# A nanobody interface on a DUF1064 domain-containing protein

A strand phenylalanine, within reach of several nanobody side chains, marked this site on a DUF1064 domain-containing protein from Sphingomonadales. Every effect reported here rests on a model's rating of a computed structure, and nothing was measured.

Target sequence: MNGHIHDSRKEARRCNDLHILQSAGAIIGLRNQPRYDFHIAGRPVRMGNGQCARVTLDFAYFEIPGERAVAEDVKGRSKLADSRDWPLRRAIFKALYPEIELREIR

Starting nanobody (VHH): QVQLQESGGGLVQPGGSLRLSCIASGRTFGIYIMGWFRQVPGKERTFVSGINWDGSTTYYVNSVKGRFTISRDRAKNTVYLQMNSLKPEDTAVYYCAAFEWPPPRKYWGQGTQVTVSS

Computed backbone of the complex, before any changes:
Amino acid sequence: MNGHIHDSRKEARRCNDLHILQSAGAIIGLRNQPRYDFHIAGRPVRMGNGQCARVTLDFAYFEIPGERAVAEDVKGRSKLADSRDWPLRRAIFKALYPEIELREIR
Amino acid sequence: QVQLQESGGGLVQPGGSLRLSCIASGRTFGIYIMGWFRQVPGKERTFVSGINWDGSTTYYVNSVKGRFTISRDRAKNTVYLQMNSLKPEDTAVYYCAAFEWPPPRKYWGQGTQVTVSS
Repeated sequence: MNGHIHDSRKEARRCNDLHILQSAGAIIGLRNQPRYDFHIAGRPVRMGNGQCARVTLDFAYFEIPGERAVAEDVKGRSKLADSRDWPLRRAIFKALYPEIELREIR
Repeated sequence: QVQLQESGGGLVQPGGSLRLSCIASGRTFGIYIMGWFRQVPGKERTFVSGINWDGSTTYYVNSVKGRFTISRDRAKNTVYLQMNSLKPEDTAVYYCAAFEWPPPRKYWGQGTQVTVSS
């Protein structure tokens, strides 16, 4: 409950800001909660429970002009408190998708 | 790799209409957005219009809203730009673009000339 409420407010505010940017033509292709299943050499990276290792970020889009691919993670109190795996997942994401600029929004 | 082939450019009088087409071929399964950019000699290529490939959202620069309409035919891997009420400032080379995700990749067509002249 507590972390959900804080994350929802920061995420909602950022979502509103990004929709304004999209309406103004500064970004295109805005997606909420994009999920990236990890594959190495074409094979899924499976955890011990059989699920594919992944990261779910808060937003993704392309900037205009420049057409840079951006993915965002909105940092909230509950994410910081529960994010034992986040440093590893962030590192894997950056290694697999160097073309995506990962932004951590505070 | 994605290859893009534009068609439909030409010479038209002010107030006239043109319809651009762009066929995507190759490994198209990752295409997320298709769209159109335009370039006037000596200037940077600028965004005109785009469409999410699932059809959920269309995008337009303010100068073409109400005059241009983007659409797609998923079965033919084709995007269209219907350009109505054309003005001399619409004169440019129009480039089709495809944006993949993931990984993010950008592909460009060879361009088609649109000339709006009295």

Numbering is sequential along each chain rather than by an antibody scheme. That phenylalanine, target F62, lay against binder Y32 and I33 in CDR1 and F99, W101 and P104 in CDR3. Binder Y59 in CDR2 and the framework residue F47 covered target I28. All substitutions were in the binder, and each variant was compared with its parent, the best design up to that point.

## CDR3 and the target strands

P102Q and P104G replaced prolines that lay against target Y97 and against target F62, A69, E99 and I100, respectively. The pair gave a predicted gain and became the parent. Q102 hydrogen-bonded to the backbone of target R35 and packed against target Y36 and Y97, while G104 made little contact and binder W101 shifted toward target P34. Removing the prolines may have let CDR3 settle differently, although neither substitution was tested alone.

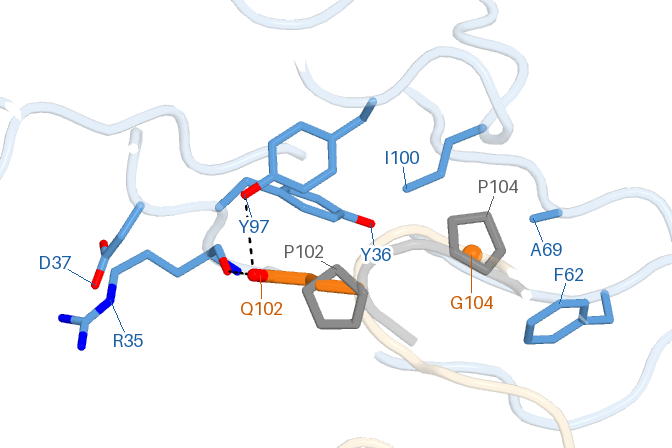
P102Q and P104G near target R35, Y36, F62 and Y97, with old side chains gray, new ones orange and target residues blue. Dashes in these pictures mark polar contacts in a single prediction; only those that persist from model to model count as bonds in the text.

G104Y and K106E altered that glycine and a lysine hydrogen-bonded to the backbone of target E67. The variant scored far below the parent. The nanobody adopted another pose, with Y104 on target S23 and E106 lacking a stable partner. Crowding at 104 or repulsion from target E67 could have displaced it.

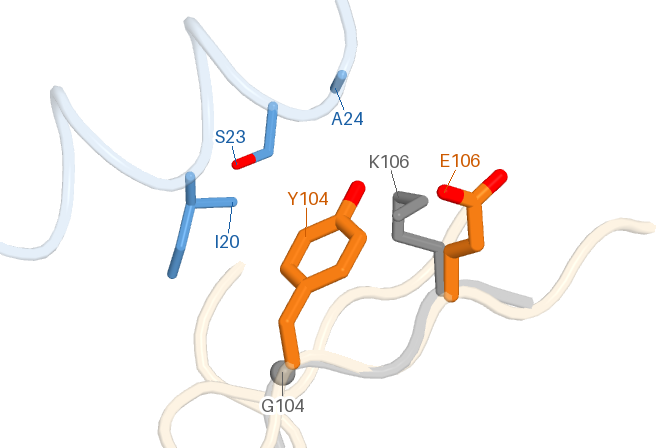
G104Y and K106E near target I20, S23 and A24, with the parent laid onto the variant's pose.

N52E, E100S, Q102E and R105L changed residues that grazed target G29 and F62, the glutamine bonded to target R35, and an arginine salt-bridged to target E99. A predicted loss followed. E102 made no lasting contact and L105 could not pair with the carboxylate, so lost polar interactions were a plausible cause.

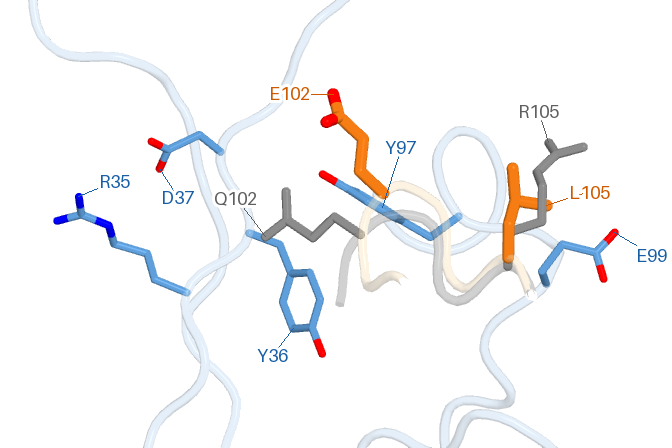
Q102E and R105L with target R35, Y36, Y97 and E99.

F99M, W101D, P103E and K106N were combined. In the parent, F99 contacted target I28, F62 and E67, W101 lay on target R31 and P34, P103 brushed target Y97, E99 and I100, and K106 held target E67. The predicted loss was large, and no reliable pose emerged. Removing aromatic rings while adding negative charge may have suited this partly hydrophobic, partly acidic surface poorly.

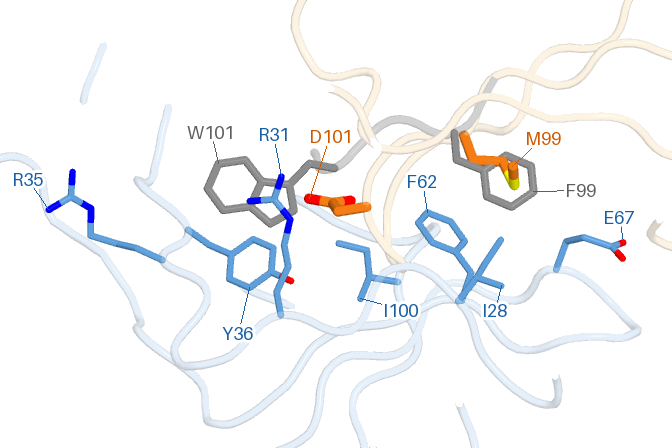
W101D and F99M laid onto the parent's pose, near target I28, R31, F62 and E67.

## The target loop at I28 and G29

Y32N, I33Y, Y59R and E100R came next. Binder Y32 and I33 had covered target G29 and F62, E100 had grazed target F62, and Y59 had packed against target Q22 and I28 while hydrogen-bonding to the target G29 backbone. This variant fell far below the parent. N32 lost steady contact, Y33 missed target F62, and R59 bonded to the target Q22 backbone instead, which together probably loosened the hold on the loop.

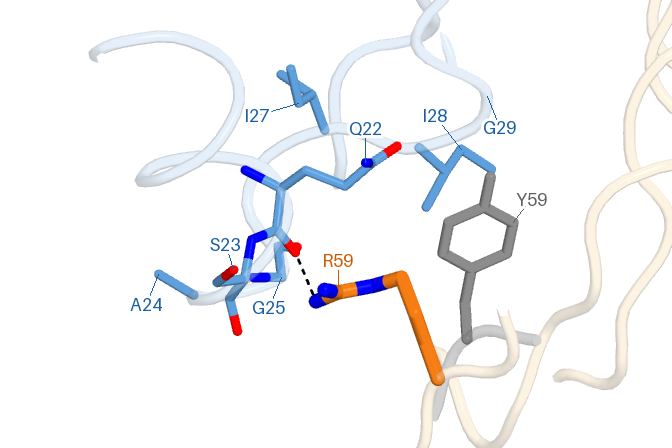
Y59R beside target Q22, I28 and G29.

Y59F and E100I removed the hydroxyl directed at target G29 and the acid at the edge of target F62. The result was a large predicted loss. F59 kept its packing but not the hydrogen bond, and binder I33 slipped off target F62. This suggested a role for the hydroxyl, though E100I may have contributed.

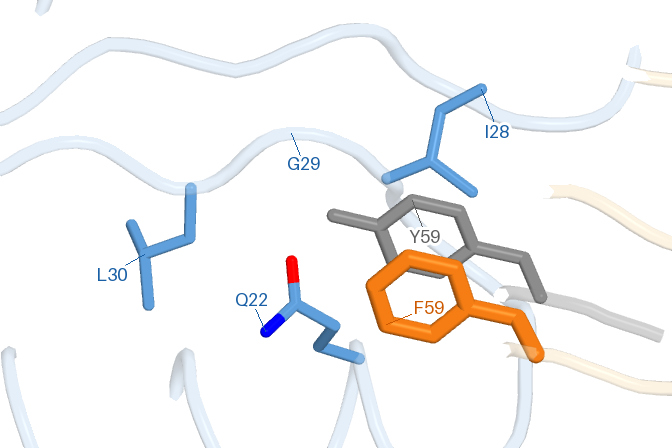
Y59F with target Q22, I28, G29 and L30.

## The surface around target F62

N52G and G104T altered residues that only skimmed the target, at G29 and around F62 respectively. The variant scored below the parent. T104 packed against target F62 and I100, but binder I33 lost target F62. A branched side chain may have restricted a backbone shape that glycine allowed.

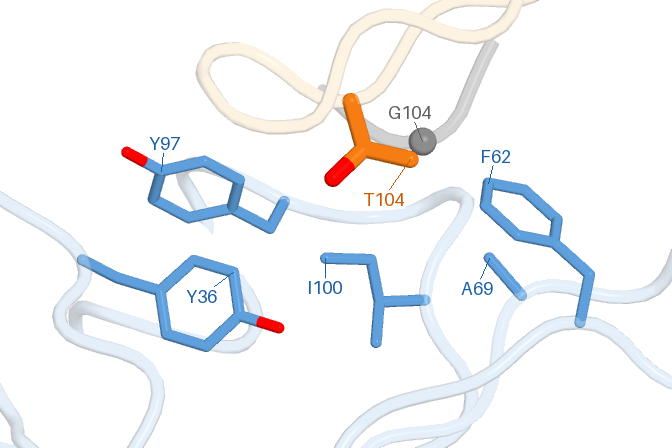
G104T among target Y36, F62, A69 and I100.

F99Y and G104I added a hydroxyl to the ring spanning target I28, F62 and E67 and enlarged the nearby glycine. Together they produced a large predicted loss. I104 gained hydrophobic contacts, including target A69 and I100, but Y99 left target I28 and binder Q102 left target Y36. The added bulk seemed to disturb existing packing.

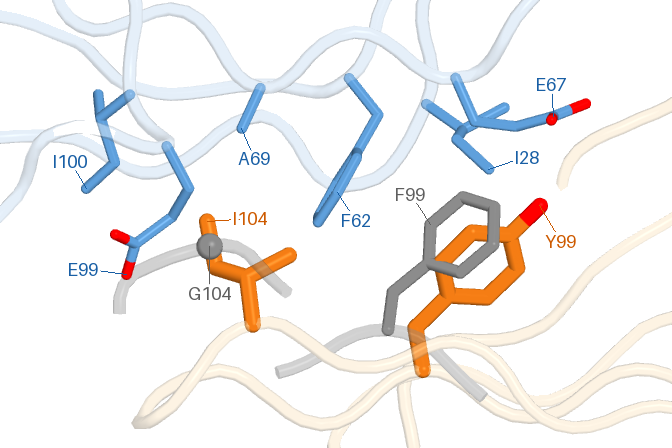
G104I and F99Y with target I28, F62, A69 and I100.

N52E, F99Y, G104Q and R105L revisited the light contact with target G29, both positions beside target F62 and the salt bridge to target E99. The combination ranked far below the parent. Q104 hydrogen-bonded to target Y36 and the target Y61 backbone, and binder K106 formed a salt bridge with target E67. These apparently did not offset the loss of the bridge to target E99 and of packing by binder I33 and Q102.

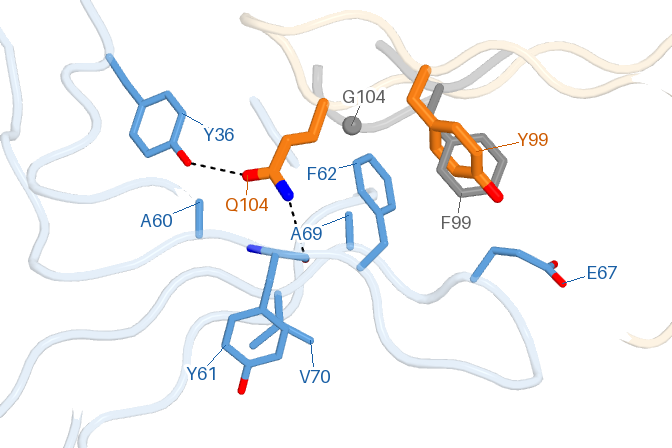
G104Q and F99Y with target Y36, Y61, F62 and E67.

F99H alone changed the ring resting on target I28, F62 and E67. It caused a large predicted loss and left the model unable to place the nanobody confidently. A smaller, more polar imidazole probably matched the hydrophobic patch less well than a phenyl ring.

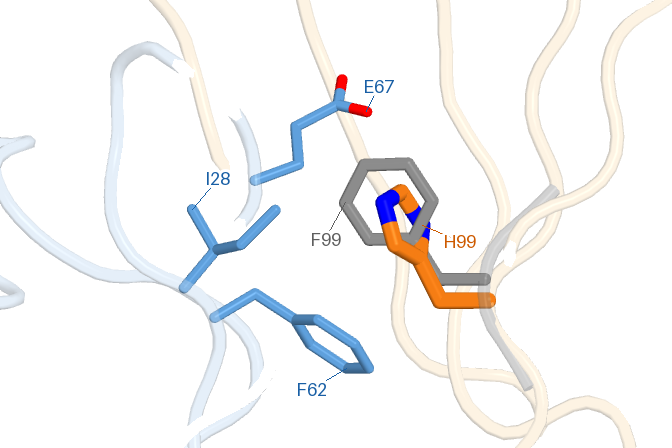
F99H with target I28, F62 and E67.

Y32M, F99R, Q102Y and R105F replaced two aromatics on target F62 and the polar partners of target R35 and E99. This variant scored far below the parent and had no dependable pose. A charge at 99 would be costly to bury, but the individual effects could not be separated.

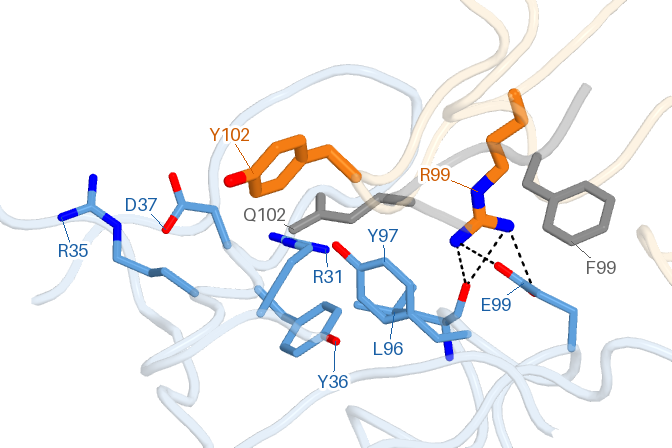
Q102Y and F99R near target R31, R35, Y36 and Y97.

## The CDR3 tip and the interface rim

P103Y replaced a proline only loosely in touch with target Y97, E99 and I100. It brought a predicted gain and became the parent. Y103 packed against target Y97, and this aromatic pairing probably explained the gain. Binder Q102 lost its bond to target R35, which was evidently dispensable here.

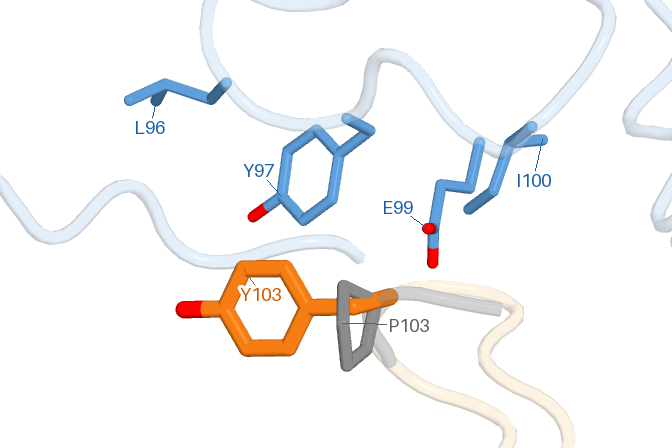
P103Y beside target L96, Y97, E99 and I100.

D54N and W101A changed an aspartate with no stable contact and a tryptophan that now lay only on target R31. The variant scored level with the parent, which was retained. The A101 backbone hydrogen-bonded to target R31, and binder Q102 regained packing on target Y97, suggesting that the indole was replaceable.

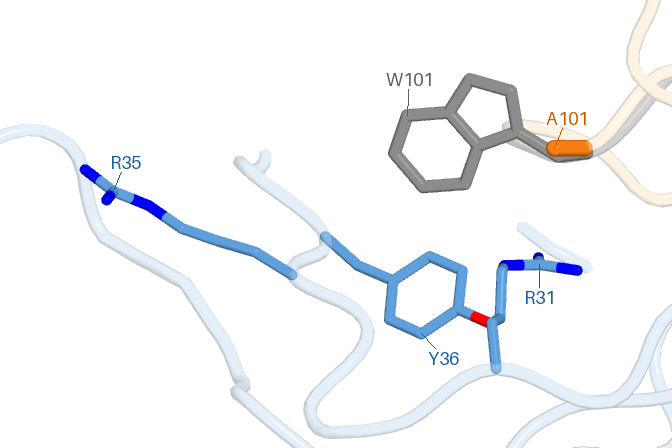
W101A near target R31, R35 and Y36.

W101Y and G104F altered the ring on target R31 and the glycine facing target F62. A large predicted loss resulted. Y101 stayed on target R31 and F104 packed against target F62, A69 and I100, but binder R105 lost its salt bridge. The ring at 104 may have pushed its neighbor out of position.

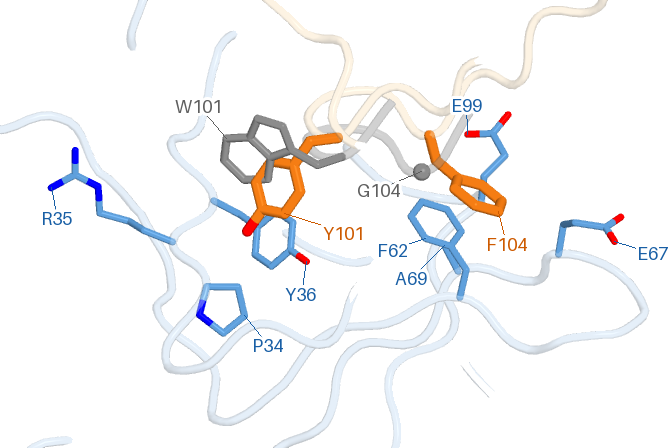
G104F and W101Y with target Y36, F62, A69 and E99.

Y59E and G104S replaced the tyrosine on target Q22, I28 and G29 and the same glycine. The pair scored far below the parent. S104 reached target F62 and I100, whereas E59 only grazed target Q22 and S23. Losing both the ring and its hydrogen bond was a likely cause, although the serine may have shared responsibility.

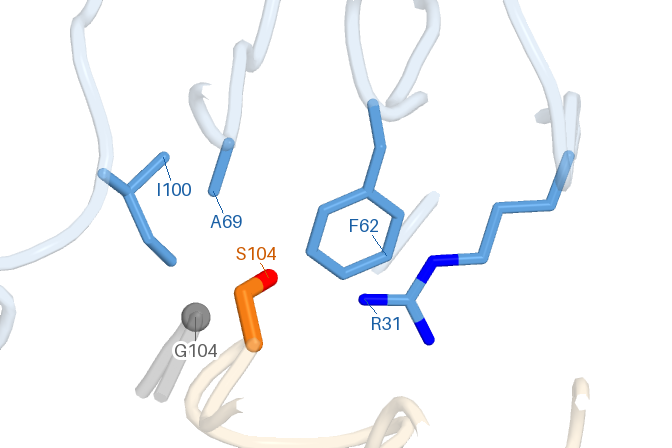
G104S with target R31, F62, A69 and I100.

N52E, at the margin of target G29, was then tested alone. The prediction was essentially unchanged, and the parent was kept. E52 only brushed target G29 and L30, and binder Y59 added a hydrogen bond to target Q22. Its tolerance here suggested that it had not driven the earlier losses.

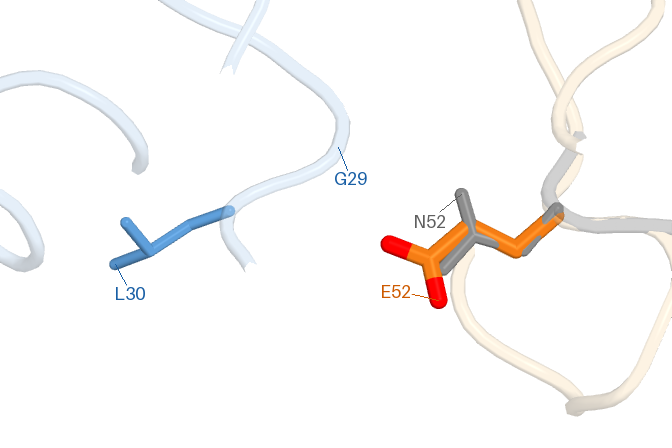
N52E beside target G29 and L30.

F29S, G30I, T58I and W101A combined three positions lacking stable target contacts with the tryptophan on target R31. This variant gave a predicted gain and was carried forward. S29, I30 and I58 remained off the target, and A101 lightly touched target R31, Y36 and I100. The contacts did not explain the gain.

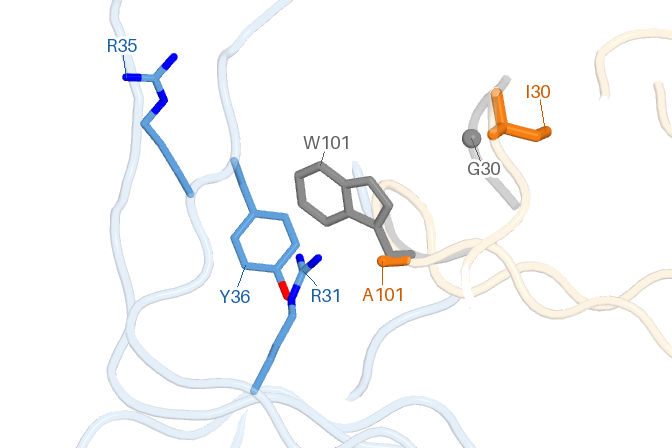
W101A and G30I, shown with target R31, R35 and Y36.

## The complete interface

The best design overall carried F29S, G30I, T58I, W101A, P102Q, P103Y and P104G. It scored far above the starting nanobody, with a confidently predicted interface in which binder Q102 hydrogen-bonded to target Y97.

Final nanobody: QVQLQESGGGLVQPGGSLRLSCIASGRTSIIYIMGWFRQVPGKERTFVSGINWDGSTIYYVNSVKGRFTISRDRAKNTVYLQMNSLKPEDTAVYYCAAFEAQYGRKYWGQGTQVTVSS

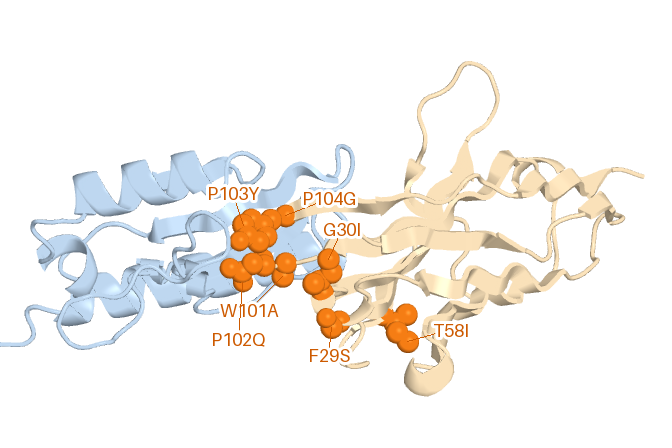
The final complex, with the target pale blue, the binder pale orange and side chains differing from the start as orange spheres.

The predictions favored phenylalanine at binder position 99 over target I28 and F62, and tyrosine at 103 against target Y97. Single substitutions supported both choices. Less directly, they favored binder Y32 and Y59 for aromatic packing and hydrogen bonds to the target G29 backbone, Q102 as a neutral polar partner for target Y97, and the basic R105 and K106 facing target E99 and E67. Binder I33, F37 and F47 supplied further packing, while position 52 accepted glutamate and position 101 did not need a large ring.

The changes to avoid were polar replacements for binder F99, removal of the Y59 hydroxyl and loss of positive charge at 105 or 106, although the latter two were only tested in combinations. The predictions also favored glycine at 104: every variant that replaced it scored below its parent, always alongside other substitutions, even when the new side chain added contacts.